Mutating a nanobody against intestinal fatty acid-binding protein

The target is intestinal fatty acid-binding protein: MAFDGAWKIDRNENYDKFMEKMGINVVKRKLAAHDNLKLIITQEGNKFTVKESSTFRNIEIVFELGVTFNYSLADGTELTGNWNLEGNKLVGKFQRVDNGKELNTVREIIGDEMVQTYVYEGVEAKRIFKKN

The starting nanobody is: QVQLQESGGGLVQAGGSLRLSCTTSGFTPGINVYSWFRQAPGEEREFVGAIFPPLDITDYADSVKGRFTISRDNAKNTFYLQMNSLKTEDTAVYYCAKFRFRATLGGFTEKEYWGQGTQVTVSS

This is the structural model for those sequences.
């Protein structure tokens, strides 16, 4: 499946400003910017398993396309939402539980990279992963 | 009990240099990030820079990048802020701080430890 594999963070674009908009303190933002995030993604039909390994935590996230679930970000922010496939893009639409504001994200394979775009309150950021 | 104590503040002319020290005590398990902040009168406390474990990678606010350097001496439980090419706008109370992060079942915990501050005054 297109997103299957082991992915390692290569670079970020505007991620500091995105995290600042999310209310994340400067020290945590700097720590996150230097983090060596790894994702292992397996798709079986509509079911995705994402193993997330970082400085902050090691977790496994399981979701089905179109099925709403709860997810906690590494900083403790609680989200509710779902993922869907729209063409070749994995589109995530989430809301923060604490204030109801939308956090939208897209995963897309471009060449040999997986690009994850985030949008929160008008601020866009990207996290770019390479196959490990 | 964790304690942080700054020293080395004072009066210096613009263009000059000053080195601040922060002596730390008390063990905390987890990821410990050592940092400097500053606060000028009537302003919010501002991030200056930090040194991140385990590789001691440093990061700085844009306003001080290239002029300020953070270093650490683990044998002395001390970290430093070397301030070069000082400007009048660098006048502030400088605080050292330690940010501790540790993984938990539901996420992670963080704890902040702060020094009492040391005055740095840059005259023209």
């Amino acid at each position: 499946m297109a997103f299957d594999g082991a992915w390692k963070i290569d670079r970020n674009e505007n991620y500091d400003k995105f995290m600042e908009k999310m209310g994340i303190n400067v020290v945590k933002r700097k720590l996150a910017a230097h983090d060596n995030l790894k994702l292992i993604i397996t798709q079986e039909g509509n079911k995705f398993t994402v193993k997330e390994s970082s400085t902050f935590r090691n977790i496994e996230i399981v979701f089905e396309l179109g099925v709403t679930f709860n997810y906690s970000l590494a900083d403790g922010t609680e989200l509710t939402g779902n993922w869907n496939l729209e063409g070749n893009k994995l589109v995530g639409k989430f809301q923060r539980v604490d204030n109801g504001k939308e956090l939208n994200t897209v995963r897309e394979i471009i060449g040999d990279e997986m690009v994850q775009t985030y949008v929160y309150e008008g601020v866009e950021a990207k996290r770019i992963f390479k196959k490990n | 009990q964790v304690q942080l104590q700054e020293s080395g503040g004072g009066l210096v002319q613009a263009g000059g240099s000053l080195r601040l020290s922060c002596t730390t005590s008390g063990f905390t398990p987890g990821i410990n990030v050592y940092s400097w902040f500053r606060q000028a009168p009537g302003e919010e406390r501002e991030f200056v820079g930090a040194i991140f474990p385990p590789l001691d990678i440093t990061d700085y606010a844009d306003s001080v990048k290239g002029r300020f350097t953070i270093s650490r001496d683990n044998a002395k439980n001390t970290f430093y802020l070397q301030m070069n090419s000082l400007k009048t706008e660098d006048t502030a109370v400088y605080y050292c701080a330690k940010f501790r992060f540790r993984a938990t079942l539901g996420g992670f915990t963080e704890k902040e430890y702060w020094g009492q501050g040391t005055q740095v005054t840059v005259s023209s």

Numbering is sequential along each chain, with no antibody scheme. The site centres on a helical stretch of the target, where hydrophobic V26, V27 and L31 sit among K28, K30 and H34, beside loops carrying T55, F56, A74 and D75. The starting binder covers target V27 with V33, F37, F47, F99 and F101, and meets the lysines with acidic side chains. All structures and binding outcomes here are computed, not measured. Each step mutates the parent sequence, meaning the best design so far.

1. I31V/F101M changes CDR1's I31, which rests on target T55, and CDR3's F101, which covers target V27, K28 and L31. The predicted result is a major setback. No reliable pose emerges, so there are no new contacts to read. A flexible methionine may replace the ring poorly, though either mutation could contribute.

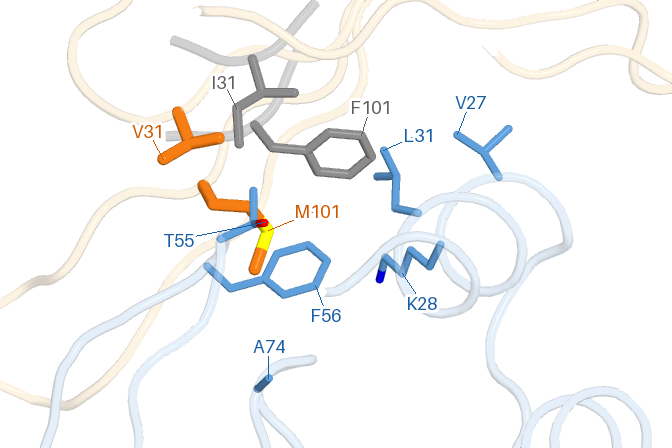
F101M and I31V near target V27, K28, L31 and T55, with old side chains gray, new ones orange and target residues blue. Dashes in these pictures mark polar contacts in a single prediction; some don't hold up in repeat predictions, and the text doesn't count them.

2. F52I/F108K replaces CDR2's F52, lying against target K30, L31 and H34, and CDR3's F108, against target K28, F56, A74 and D75. Honestly, the modelled mutant looks like a big step backward. Its placement is uncertain, perhaps because it loses aromatic surface while bringing positive charge toward target K28.

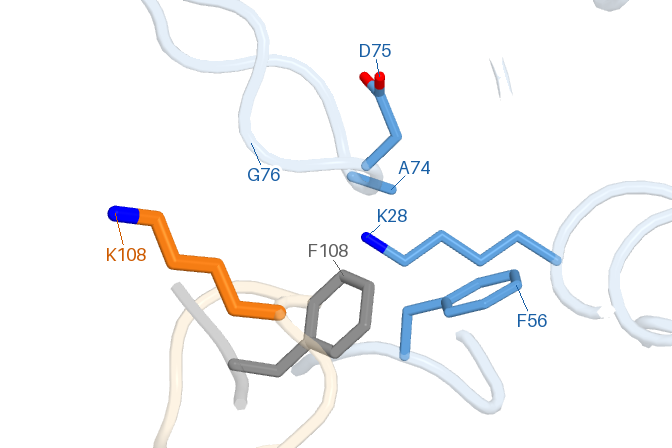
F108K near target K28, F56, A74 and D75.

3. D59L/E110L swaps out two acids. D59 in CDR2 forms a salt bridge with target K30 and a hydrogen bond to H34, while E110 in CDR3 does the same with target K28 and N25. Predicted binding comes out far weaker than for the parent sequence. The complex has no dependable geometry, plausibly because leucine can neither balance a lysine's charge nor accept hydrogen bonds with its side chain.

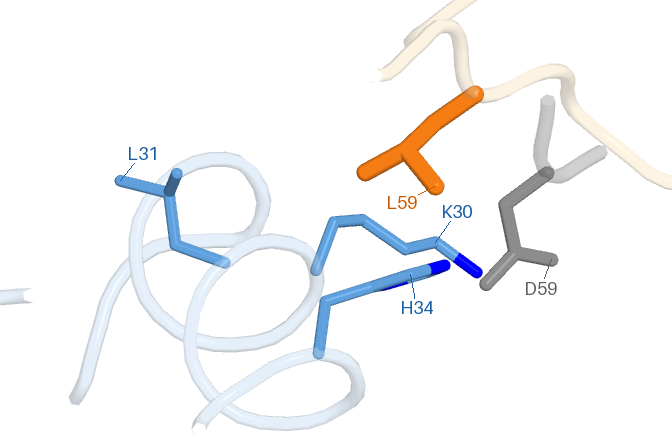
D59L near target K30, L31 and H34.

4. F99M/F108L alters two CDR3 rings, F99 on target V27 and F108 between target K28 and the loops. The variant's predicted affinity probably stays level, so the parent sequence stands. M99 still covers target V27, while L108 meets target F56 and makes a backbone-to-backbone hydrogen bond with A74. Other hydrophobic side chains apparently can serve here.

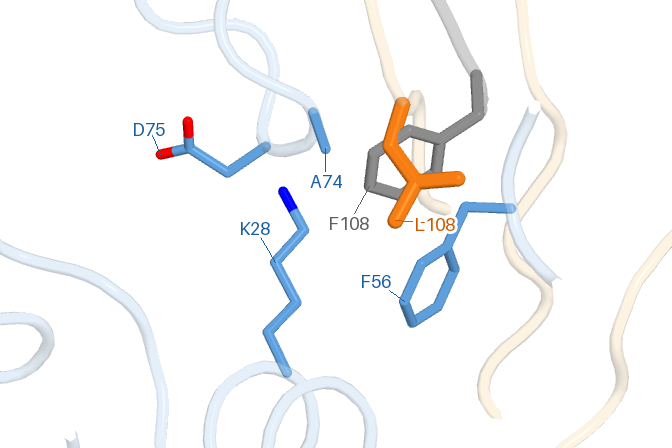
F108L beside target K28, F56, A74 and D75.

5. N32Q/A103Y changes CDR1's N32, which has no consistent target contact, and CDR3's A103, which grazes target F56. With this pair, the expected result is an improvement in binding, and it becomes the parent sequence. Q32 stays off the interface. Y103 lies against target F56, R57 and A74, hydrogen bonding to R57 and the backbone of L73 and A74. Binder I31 also gains target F56, while F108 loses target A74 and E110 its bond to target N25. Tyrosine filling unused space is the likeliest explanation, though it is not tested alone.

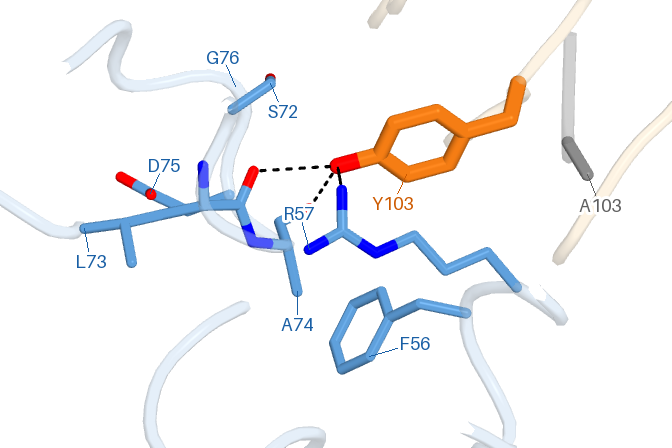
A103Y near target F56, R57, L73 and A74.

6. I31V/F101L changes I31, now touching target L31, T55 and F56, and F101, still over target V27, K28 and L31. In this model, the pair leaves the binder much worse at binding. No trustworthy pose forms. As in step 1, losing the flat ring may be responsible, but I31V confounds both tests.

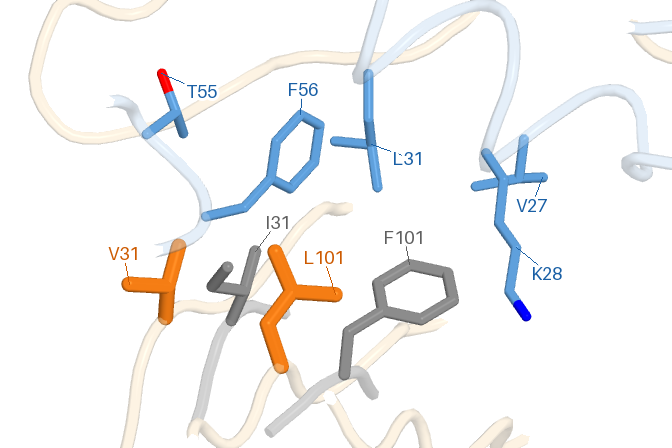
F101L and I31V near target V27, K28, L31, T55 and F56.

7. I57L/F108R changes CDR2's I57, on target H34, and F108, now on target K28, D75 and G76. In summary, the prediction is a large setback. L57 only brushes H34. R108 keeps D75 and G76 but puts its positive charge near target K28, so repulsion is a plausible cause. Binder F101 also loses target V27, and Y103 its bond to target L73.

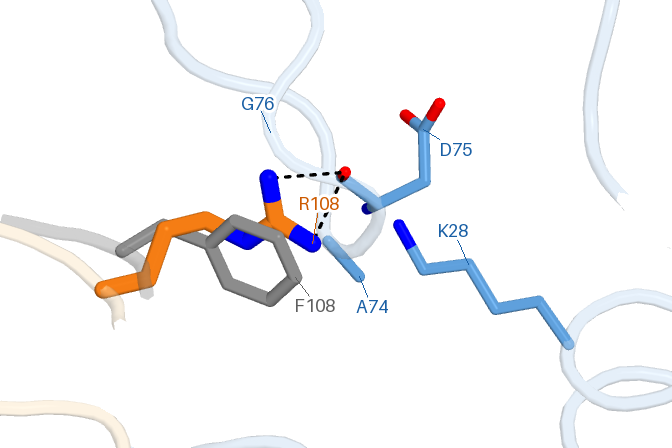
F108R near target K28, D75 and G76.

8. T58Y/E110D enlarges CDR2's T58, which skims target H34, and shortens E110, the partner of target K28. This mutant looks like a step backward in the prediction. D110 keeps the salt bridge, and Y58 finds no lasting contact. Binder L55 gains target T55, but F52 loses target K30 and H34, and D59 its bond to H34. That pattern suggests a disturbed CDR2 more than trouble with the shorter acid.

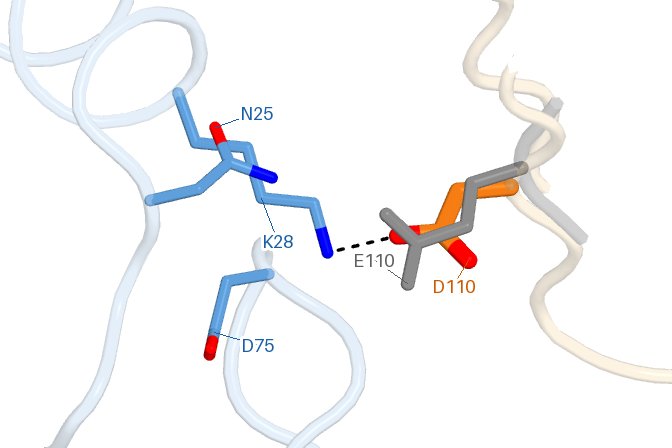
E110D near target N25, K28 and D75.

9. P54A/I57V changes two CDR2 residues, P54, clear of the target, and I57, on target H34. Computed binding comes out stronger, and both mutations join the parent sequence. A54 grazes target T55, V57 keeps H34, and binder L55 settles onto both, although F52 loses H34 and Y103 its bond to target L73. Removing proline and trimming position 57 may let the loop seat differently.

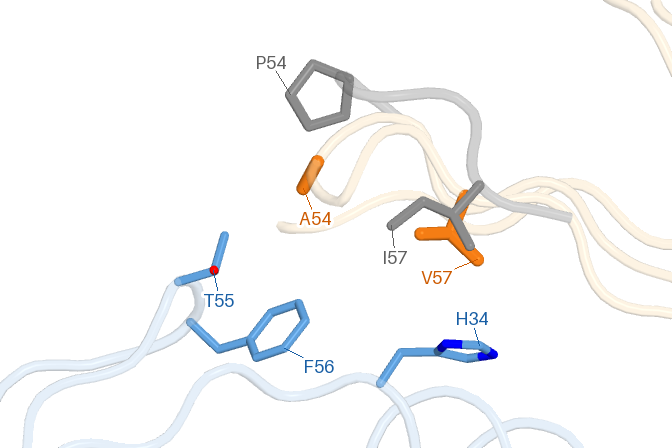
I57V and P54A near target H34, T55 and F56.

10. I31N/D59T/E110Y changes I31, on target F56, along with D59, on target K30 and H34, and E110, paired with target K28. The variant's predicted affinity sinks far below the parent sequence's. N31 and T59 make no sustained contact, and Y110 merely leans on K28. Losing both salt bridges, as in step 3, is a likely cost, and a polar residue at 31 may add to it.

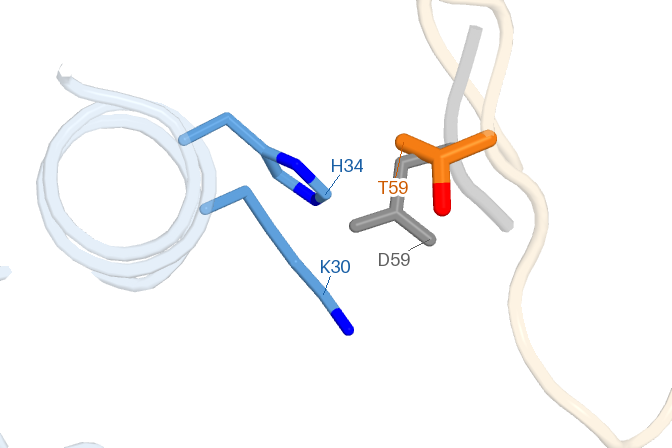
D59T near target K30 and H34.

11. A54S/D56G changes A54, lightly touching target T55, and its CDR2 neighbour D56, which has no regular target partner. Were the binder to take these on, no change in binding would be expected, so neither is kept. S54 still just reaches T55 and G56 stays clear, consistent with peripheral positions.

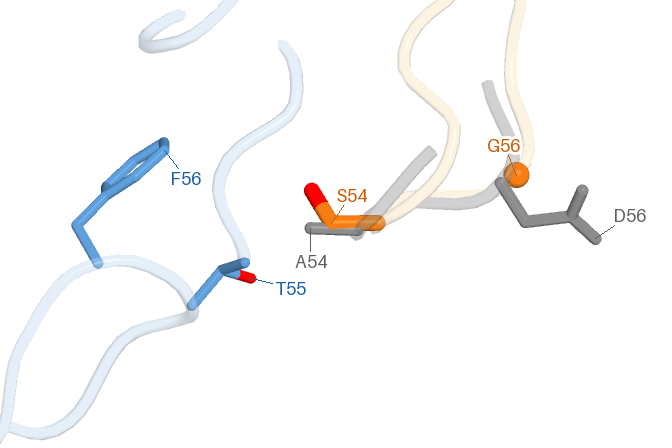
A54S and D56G near target T55 and F56.

12. L55R/F101I replaces CDR2's L55, now against target L31, H34 and T55, and F101, over target V27, K28 and L31. In this model, the binder ends up far worse at binding, with no convincing pose. Arginine may suit the partly hydrophobic patch badly, and once again position 101 has lost its ring.

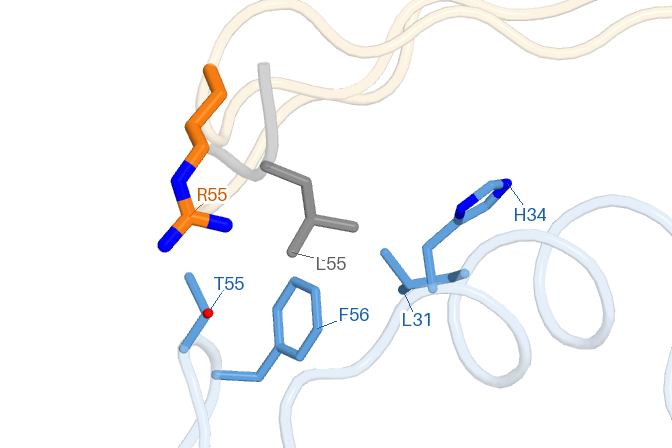
L55R, laid onto the parent sequence's pose, near target L31, H34, T55 and F56.

13. I31V/T104S/G107K changes I31, on target F56, and CDR3's T104 and G107, neither in steady contact. The predicted verdict is an improvement, making this the parent sequence. V31 sits on target T55, S104 and K107 remain off the interface, and binder Y103 regains a hydrogen bond to target R57. The contacts do not reveal which mutation helps. Still, valine is tolerated here, which points toward F101 as the problem in steps 1 and 6.

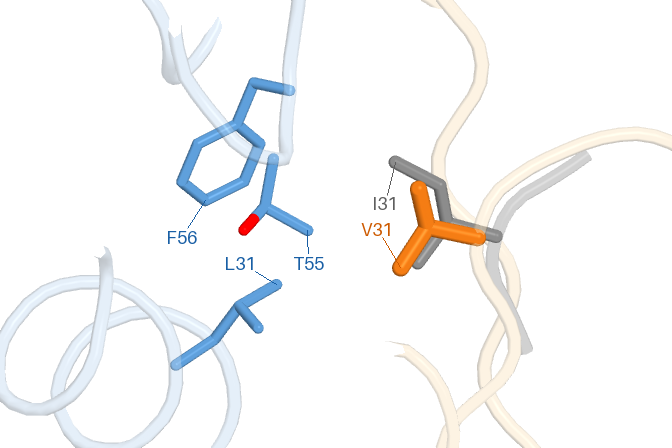
I31V near target L31, T55 and F56.

14. D59S/F99I changes D59, bonded to target K30 and H34, and F99, on target V27. Honestly, the modelled mutant looks like a step backward. I99 keeps V27, but S59 hardly reaches K30 or H34. Binder F47 gains target V27, and E110 adds contacts with target N25 and K28, apparently too little to offset the missing aspartate.

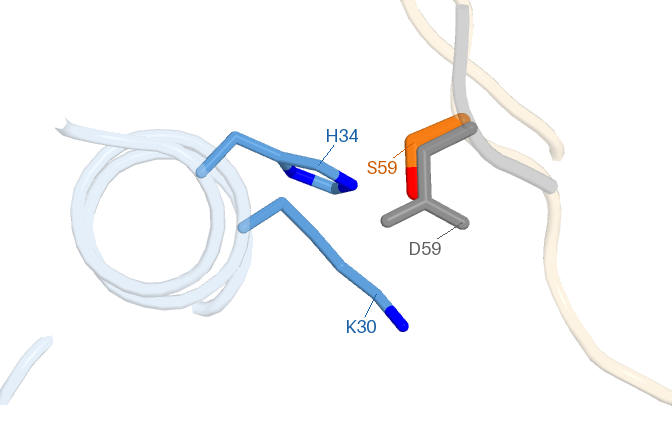
D59S near target K30 and H34.

15. F108L/E110W changes F108, on target D75 and G76, and E110, paired with target K28. Predicted binding comes out about equal, and the parent sequence stays. L108 keeps D75, and W110 covers target V27 and K28 while binder F101 trades them for target F56. Binder F47 gains target V27, and Y103 gains target I59 but loses its bond to R57. New packing may compensate for the lost salt bridge.

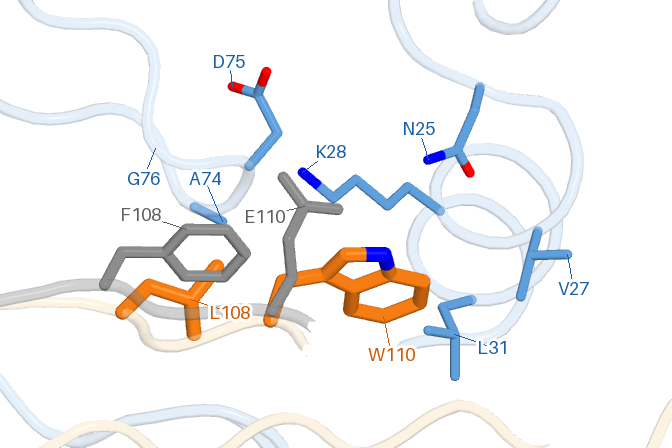
F108L and E110W near target V27, K28, D75 and G76.

16. Q32N/Y103G changes Q32, away from the target, and Y103, which rests on and hydrogen bonds to target R57. The variant's computed affinity falls far below the parent sequence's. N32 remains uninvolved and G103 scarcely meets target F56, so losing the large side chain is the probable cause, perhaps along with added loop flexibility.

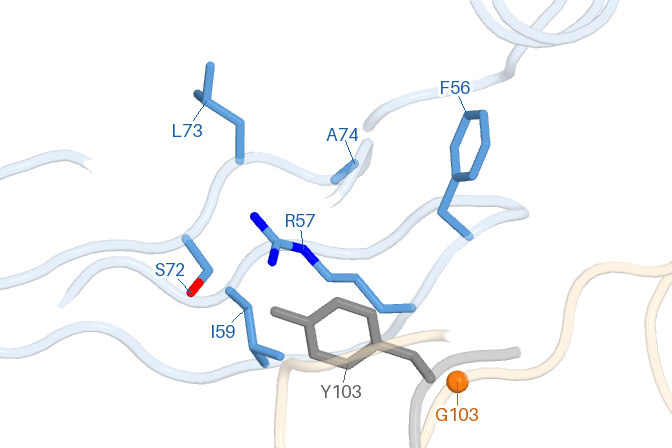
Y103G near target F56, R57 and A74.

17. Q32L/D56G/Y103F changes the noncontacting Q32 and D56 and removes the hydroxyl from Y103, the partner of target R57. The expected result is no change in binding, and the parent sequence is retained. L32 and G56 stay clear, while F103 lies against target R57, I59 and S72 without the hydrogen bond. Alongside step 16, this suggests the ring matters more than the hydroxyl.

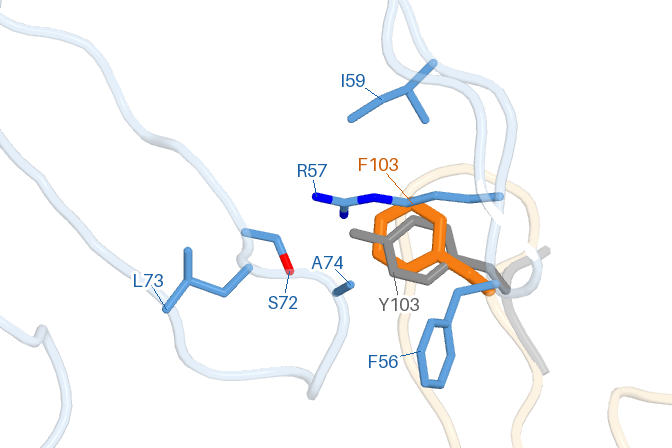
Y103F near target R57, I59 and S72.

The best design comes from step 13, carries I31V/N32Q/P54A/I57V/A103Y/T104S/G107K, and is predicted to bind far better than the start, with a confidently modelled interface.

Its sequence is: QVQLQESGGGLVQAGGSLRLSCTTSGFTPGVQVYSWFRQAPGEEREFVGAIFPALDVTDYADSVKGRFTISRDNAKNTFYLQMNSLKTEDTAVYYCAKFRFRYSLGKFTEKEYWGQGTQVTVSS

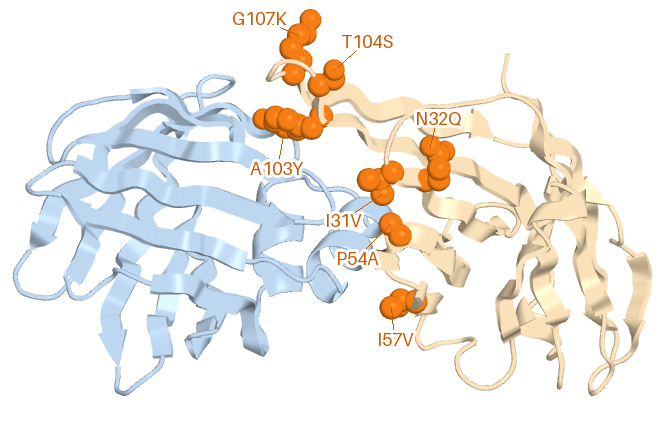
The whole final complex, with the target pale blue, the binder pale orange and side chains that differ from the start as orange spheres.

The predictions favor a hydrophobic cover over target V26, V27 and L31, supplied by binder V33, framework F37 and F47, and F52, L55, F99 and F101. They favor keeping phenylalanine at 101 and an aromatic ring at 103 beside target R57. Methionine at 99 and leucine at 108 appear acceptable, and valine suits 31 and 57, against target T55 and H34 respectively.

Among the binder's charges, they favor aspartate at 59 for target K30 and H34, whereas E110's salt bridge to target K28 appears replaceable by tryptophan packing. They disfavor removing both acids, stripping the side chain from 103, and placing positive charge at 55 or 108. Because every step combines mutations, these preferences for single positions remain inferences.